# Shaping an antibody against a BrnT family toxin

The target is a BrnT family toxin from Poribacteria bacterium. The site combines several strands and an adjoining loop with the C-terminal helix and tail.

Target sequence: MSVQWRFSWDPRKNQINIVKHHVSFSKAAKIFDGPRLEKEDTRRDYGEKRMLALGRSEGRILRVVYTRRSSSIRIISARKANTHERAEYIRRIQSF

Starting antibody Fv: VH: QVQLQQSGPELVRPGVSVKISCKGSGYTFTDFNMHWVKQSHAKSLEWIGVFNPKKGKTNYNQKFKGRATMTVDKSSSTAYMELARLTSEDSAIYYCARARRLSPYNYAMDYWGQGTSVTVSS VL: DIVLTQSPASLAVSLGQRATISCRASESGWRITSAIPNWFQQKPGQPPKLLISAASNRESGVPARFIGSGSGTDFSLNIHPVEEDDTAMYFCQQLFPNEATFGGGTKLEIK

Modelled complex:
Amino acid sequence: MSVQWRFSWDPRKNQINIVKHHVSFSKAAKIFDGPRLEKEDTRRDYGEKRMLALGRSEGRILRVVYTRRSSSIRIISARKANTHERAEYIRRIQSF
Amino acid sequence: QVQLQQSGPELVRPGVSVKISCKGSGYTFTDFNMHWVKQSHAKSLEWIGVFNPKKGKTNYNQKFKGRATMTVDKSSSTAYMELARLTSEDSAIYYCARARRLSPYNYAMDYWGQGTSVTVSS
Amino acid sequence: DIVLTQSPASLAVSLGQRATISCRASESGWRITSAIPNWFQQKPGQPPKLLISAASNRESGVPARFIGSGSGTDFSLNIHPVEEDDTAMYFCQQLFPNEATFGGGTKLEIK
């Protein structure tokens, strides 16, 4: 039996993200099907633990901001990885 | 049945190189990555690097990059690690260890060589 | 870079009691997800021996009194009941596809 993540997001934030970054949250969710680099987002106190993830979706490496709920992942924002982020992902994940 | 047999002890002077061999038997050599590990006098374990014999790819711990060189001979199922410009701090036991894949992101060193003692003396 | 901090560095345990060894992962910057440590036993003059893979999976031939557990960044190896033959060094390890790190080791003695 495979483990599948459940995803949620604000549909209005998803639409804004598509216009701004050309990445839908449904495509962002695909990074959770494979290997990722992650760290805690400590840029401010959000009242909840936010995570930053680098992962691959449909041939692109994306940067996804999310929070973990009990059995689900809430996607907050997503964009293409920049050059440094992509290089780090390739160095740590893709080289073997 | 799986066995990693390493070359014998080395006693060398500072400034020279040493090349350690590790012959694998009882398994398909190219199906498993080979790692090298240093165990110093303080008993700590320090990762040196990994060789993927199927793809010919390597990755080194930054502390050893430029001094350690890992190679393989597929026809003899033998891995090699050469360490250059030796100092007394390089006196240690050096192990080879193969890596069994547990998942796409996690491995375990399931078989180790017996170790090769390297002593660097003036 | 990931750092594995083992504690204690040394412990002495009476025969038949419980020994608990902790391995805590810490990392500044990006970490690879699904990292799950392995546990090794090393007796004098021998190479390390894999005891537990993937935090909790006992390797073939390893007695049931060795129990690995934990999740996230906090993992432990429990040995209960401790036997004379358990005097050894113990190491935790994270082994990713192209990088590895070891804990500092724990010396277990029977008092």

All structures and binding outcomes here come from computation, not measurement. Numbering runs sequentially along each chain, and each mutant is compared with its parent, the best design so far.

## Around the target's tail and loop

What happens with heavy-chain N33L and K55R plus light-chain L95I? Heavy-chain N33 and K55 only graze target F96, and light-chain L95 has no lasting contact.

Predicted affinity decreases, so the parent stays. The mutant cannot be placed reliably on the target, leaving the cause unknown.

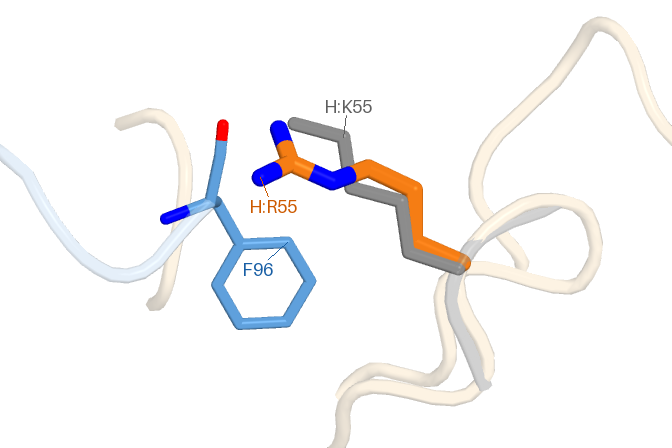
Heavy-chain K55R near target F96, overlaid on the parent's pose, with the old side chain gray, the new one orange and target residues blue. Dashes in these pictures mark polar contacts in a single prediction; a bond that most other predictions lack is treated as absent in the text.

How does heavy-chain Y105I fare with light-chain R31W and P97W? Heavy-chain Y105 rests on target P35, light-chain R31 shares a backbone hydrogen bond with target E38, and light-chain P97 brushes target F96.

The combination lowers predicted affinity and is dropped. Without a dependable pose, contacts cannot explain why.

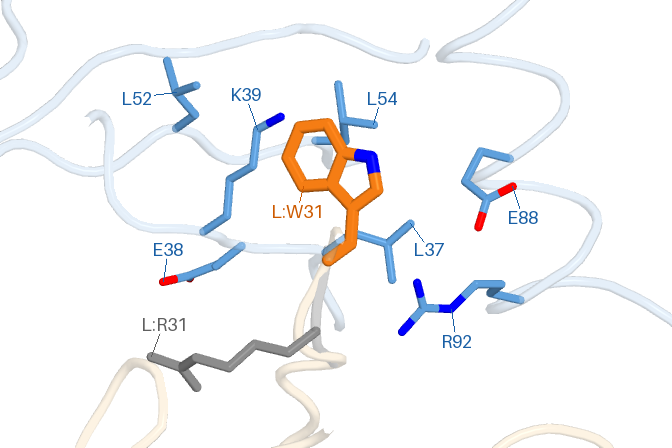
Light-chain R31W with target residues including L37, E38 and K39.

What about heavy-chain Y105F with light-chain E27D and T33V? Heavy-chain Y105 touches target P35, and light-chain E27 forms a salt bridge with target R92. Light-chain T33 lies against target R36 and E38, bonding backbone to backbone with the former.

Predicted affinity falls, and the pose is uncertain. These mutations remove hydroxyl groups and shorten an acidic side chain, any of which might matter.

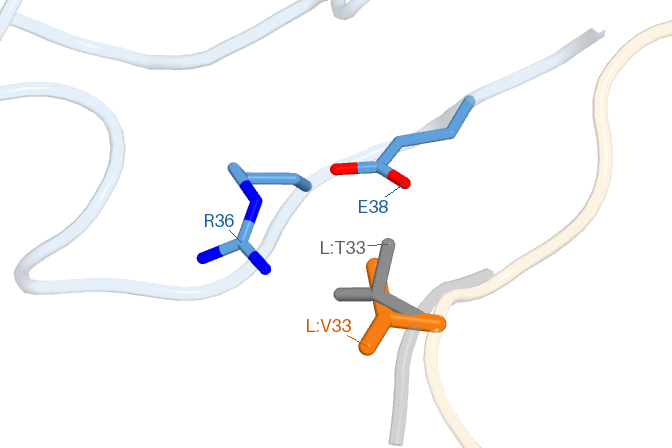
Light-chain T33V beside target R36 and E38.

What follows from heavy-chain N33S and N52H plus light-chain N98D? All three asparagines meet target F96, the first only faintly, and light-chain N98 hydrogen-bonds to the backbone of target R91.

The result is a decrease in predicted affinity, with no trustworthy pose. Aspartate lacks asparagine's side-chain hydrogen-bond donor, a possible cost that this mutant does not isolate.

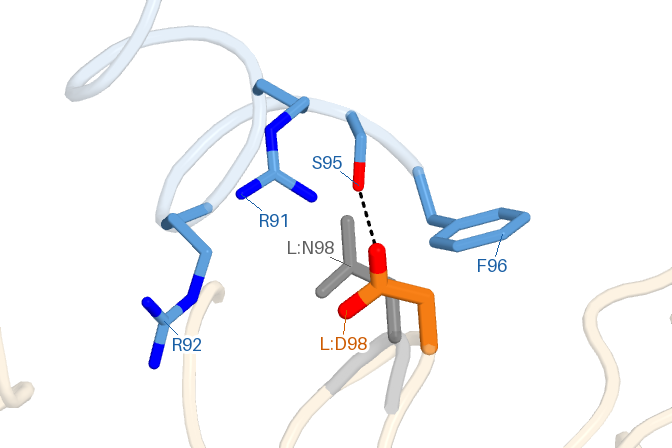
Light-chain N98D among target R91, R92, S95 and F96.

What does light-chain N98R do alone? It replaces that same CDR-L3 asparagine, which contacts target R91 and F96.

Predicted affinity increases, and this mutant becomes the parent. Arginine still lies against target F96 but loses the backbone bond, so the contacts do not explain the gain.

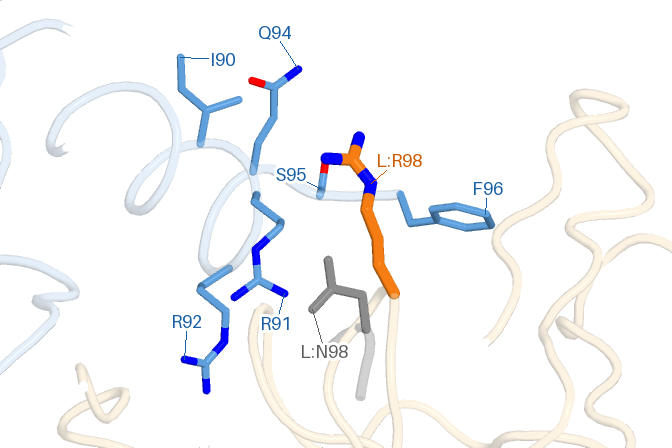
Light-chain N98R with target residues including R91, Q94 and F96.

## CDR-L1 along the target's strands

What is the effect of light-chain I32V? This CDR-L1 isoleucine nestles against target L37, R92 and I93.

Predicted affinity is essentially unchanged, and the parent is kept. Valine reaches the same residues, suggesting that a smaller branched side chain suffices in this background.

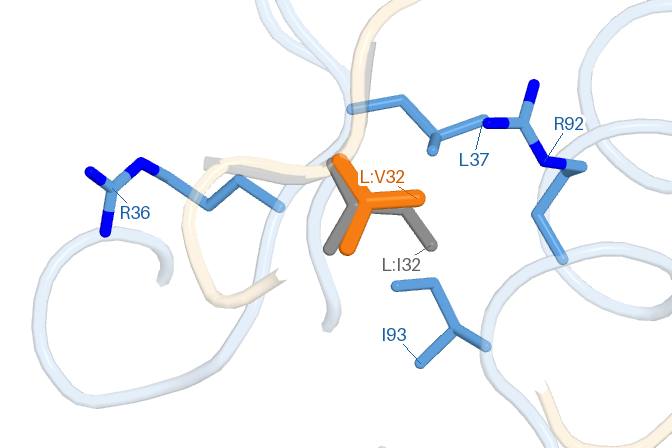
Light-chain I32V amid target R36, L37, R92 and I93.

How does heavy-chain T58A combine with light-chain W30F and R31H? Heavy-chain T58 skims target F96, and light-chain R31 pairs with the backbone of target E38. Light-chain W30 spans target L37–K39, L52–L54 and E88, while its backbone bonds to target R92.

Together they decrease predicted affinity. No reliable pose emerges. Phenylalanine may cover tryptophan's broad patch poorly, though the other mutations could be responsible.

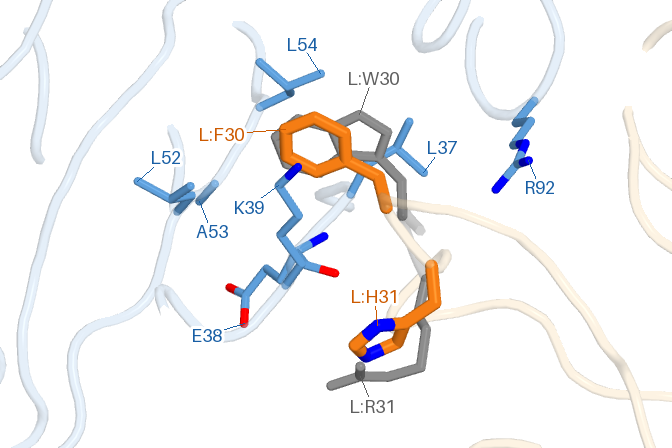
Light-chain W30F and R31H with target residues including L37, E38, L52 and L54.

What comes of light-chain E27K, I32Y and R98L? In this parent, the glutamate has no stable partner, the isoleucine meets target L37, R92 and I93, and the arginine touches target F96.

Predicted affinity holds about level, so the parent remains. Tyrosine keeps the packing and bonds to the backbone of target R92, leucine meets target R91 and F96, and lysine finds no steady partner. Losses elsewhere, including a bond from light-chain T33 to target R36, may offset the gains.

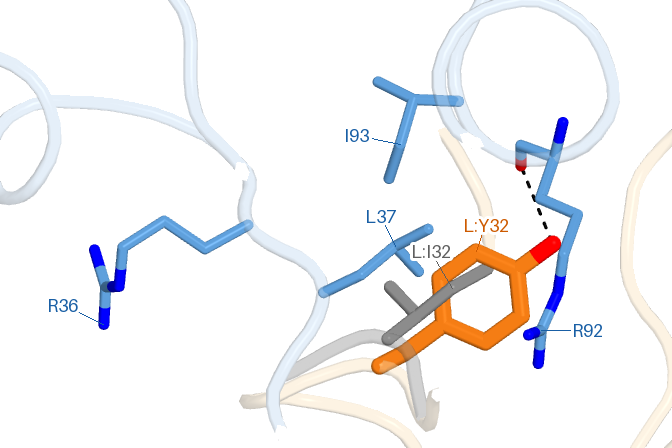
Light-chain I32Y beside target R36, L37, R92 and I93.

What happens when heavy-chain K55R joins light-chain R31F and S34H? The lysine grazes target F96, light-chain R31 bonds to the backbone of target E38, and the serine makes no persistent contact.

Predicted affinity increases greatly, and all three mutations are carried forward. Phenylalanine keeps the backbone bond and adds packing against target E38 and M51, histidine reaches target P35, and heavy-chain R55 remains peripheral. Elsewhere, light-chain D1 gains a salt bridge with target R92, and hydrogen bonds form to target Q94 and S95. An aromatic ring against methionine plausibly helps, but its share is not isolated.

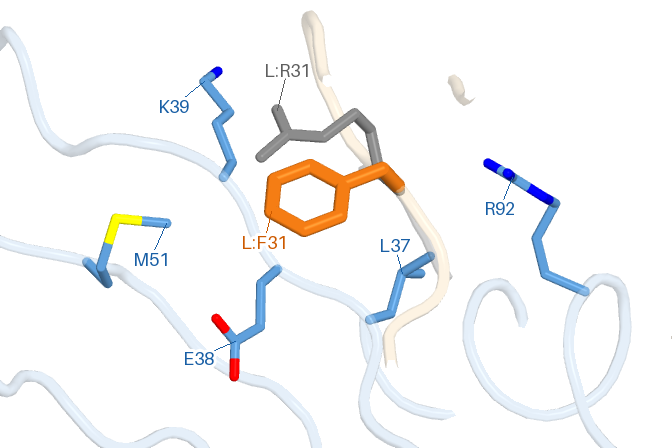
Light-chain R31F with target residues including E38 and M51.

How do heavy-chain R101L and P104K fare with light-chain F31R? Heavy-chain R101 has no steady contact, the proline's backbone bonds to target S95, and the phenylalanine covers target E38 and M51.

Predicted affinity decreases, and the mutant is set aside. Light-chain R31 gains a salt bridge with target E38 but loses the ring's packing. Heavy-chain K104 only brushes target S95, and heavy-chain L101 stays unengaged. Packing may be worth more than charge pairing here, although the lost bond to the tail could also matter.

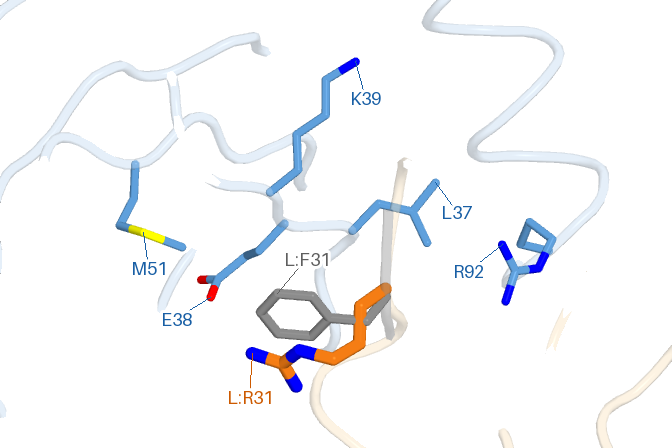
Light-chain F31R near target E38, K39 and M51.

## CDR-H2 and CDR-L3 at the target's tail

What results from heavy-chain V50L and N52Q with light-chain R98N? All three parent residues lean on target F96, and the arginine also bonds to the backbone of target Q94.

An increase in predicted affinity makes this the parent. Light-chain N98 bonds to the backbones of target R91 and Q94 and rests against target R92. Heavy-chain Q52 keeps contact with target F96, while heavy-chain L50 loses it. Asparagine's amide may suit this backbone, but arginine did better earlier, so either the preference depends on context or the heavy-chain mutations supply the gain.

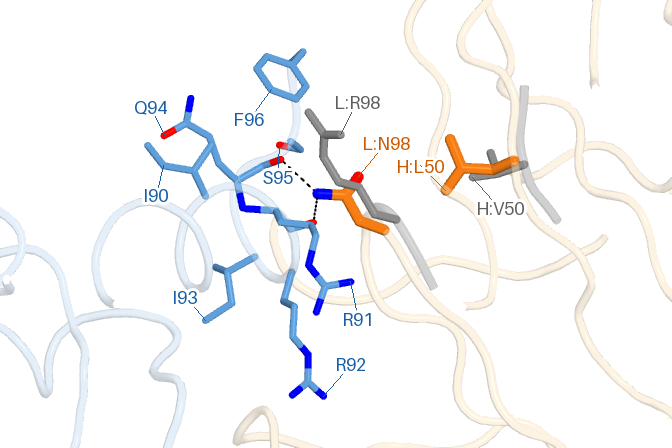
Light-chain R98N and heavy-chain V50L with target I90 through F96.

## CDR-L1 and CDR-H3 between loop and helix

What do heavy-chain P104K and light-chain G29E and I32V do together? The proline now lacks a steady contact, the glycine skims target E38 and K39, and the isoleucine sits against target R92 and I93.

Predicted affinity decreases sharply. The new lysine and glutamate hardly engage the target, and valine trades target R92 for L37. Light-chain D1 loses its salt bridge, while light-chain E27 gains a backbone bond to target E40 with their negative charges close together. Replacing flexible glycine may reshape the loop unfavorably.

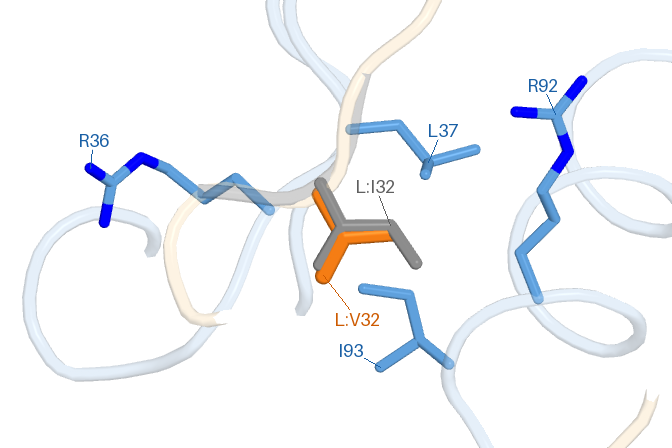
Light-chain I32V with target R36, L37, R92 and I93.

What if light-chain G29E and I32V accompany heavy-chain Y105K instead? The light-chain starting contacts are the same, and the tyrosine covers target G34 and P35.

Again, predicted affinity drops steeply. The pose is unresolved, so the loss of aromatic packing and of glycine's flexibility are only candidate causes.

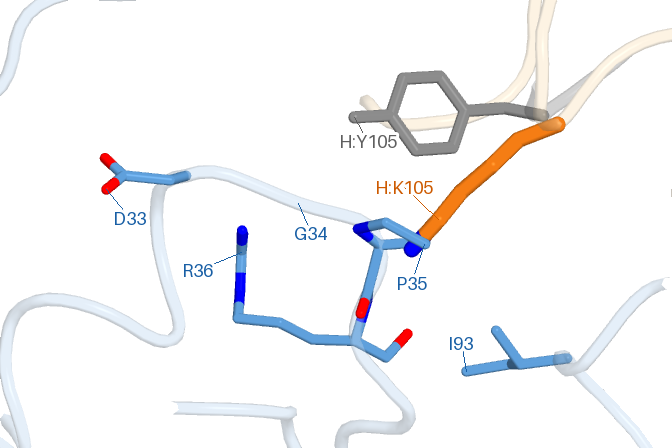
Heavy-chain Y105K overlaid on the parent's pose, near target D33, G34 and P35.

How does light-chain I32V fare alone in this parent, where isoleucine contacts target R92 and I93?

This time it decreases predicted affinity, so isoleucine stays. Valine keeps both partners and light-chain E99 adds packing against target R92, leaving the loss unexplained by contacts. Tolerance for valine apparently depends on the surrounding sequence.

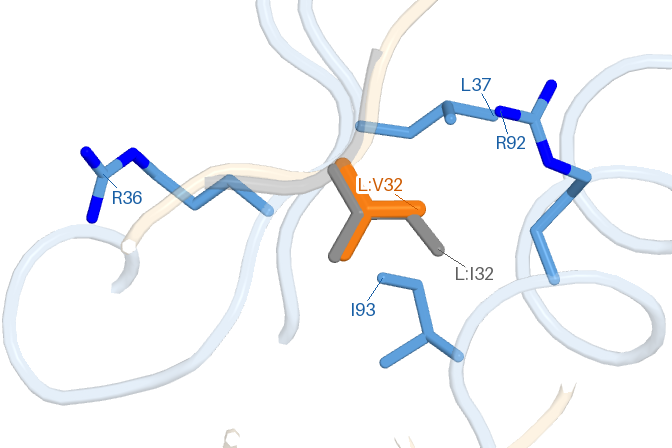
Light-chain I32V next to target R36, L37, R92 and I93.

What follows from heavy-chain Y107P with light-chain G29E and L95I? The tyrosine grazes target S95, the glycine lightly meets target E38 and K39, and the leucine has no stable contact.

The decrease in predicted affinity is large, and no dependable pose emerges. Light-chain G29E appears in every steep loss, making it a suspect, though it is never tested alone.

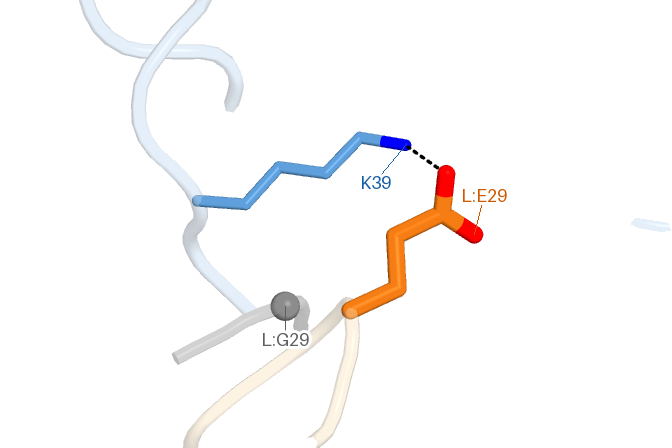
Light-chain G29E beside target K39.

## The whole interface

The best design carries heavy-chain V50L, N52Q and K55R with light-chain R31F and S34H, while light-chain position 98 is back to asparagine. Its predicted affinity is far above the starting design's, and its interface is modelled with confidence.

Final sequence: VH: QVQLQQSGPELVRPGVSVKISCKGSGYTFTDFNMHWVKQSHAKSLEWIGLFQPKRGKTNYNQKFKGRATMTVDKSSSTAYMELARLTSEDSAIYYCARARRLSPYNYAMDYWGQGTSVTVSS VL: DIVLTQSPASLAVSLGQRATISCRASESGWFITHAIPNWFQQKPGQPPKLLISAASNRESGVPARFIGSGSGTDFSLNIHPVEEDDTAMYFCQQLFPNEATFGGGTKLEIK

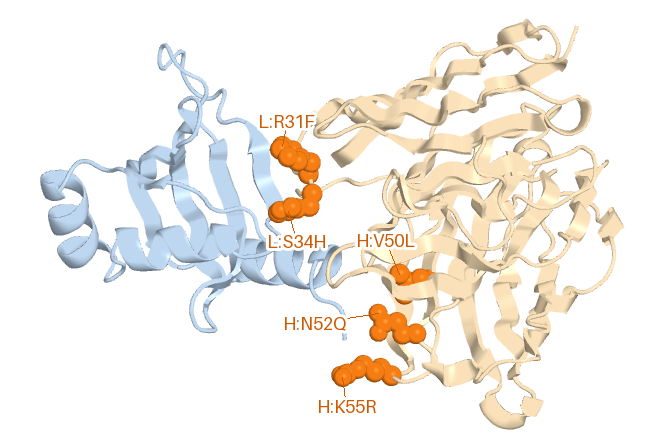
The final complex, with the target pale blue, the binder pale orange and side chains that differ from the start as orange spheres.

The predictions favor a CDR-L1 that pairs its backbone with target R36 and E38 and packs against the surrounding surface. That means light-chain W30 across target L37–K39, L52 and L54, light-chain F31 against target E38 and M51, light-chain I32 against target R92 and I93, and light-chain T33 offering a hydroxyl to the backbone of target R36.

Around this core, the favored design places aromatic heavy-chain Y105 over target G34 and P35, and acidic light-chain D1 and E99 beside target R92. Light-chain N98 donates hydrogen bonds to the target backbone at R91 and Q94, while the long side chains of heavy-chain Q52 and R55 meet target F96.

The predictions argue against shortening light-chain I32 in this design. More tentatively, since these mutations come only in combinations, they disfavor glutamate in place of light-chain G29, aspartate at light-chain position 98, and replacing light-chain W30, light-chain F31 or heavy-chain Y105.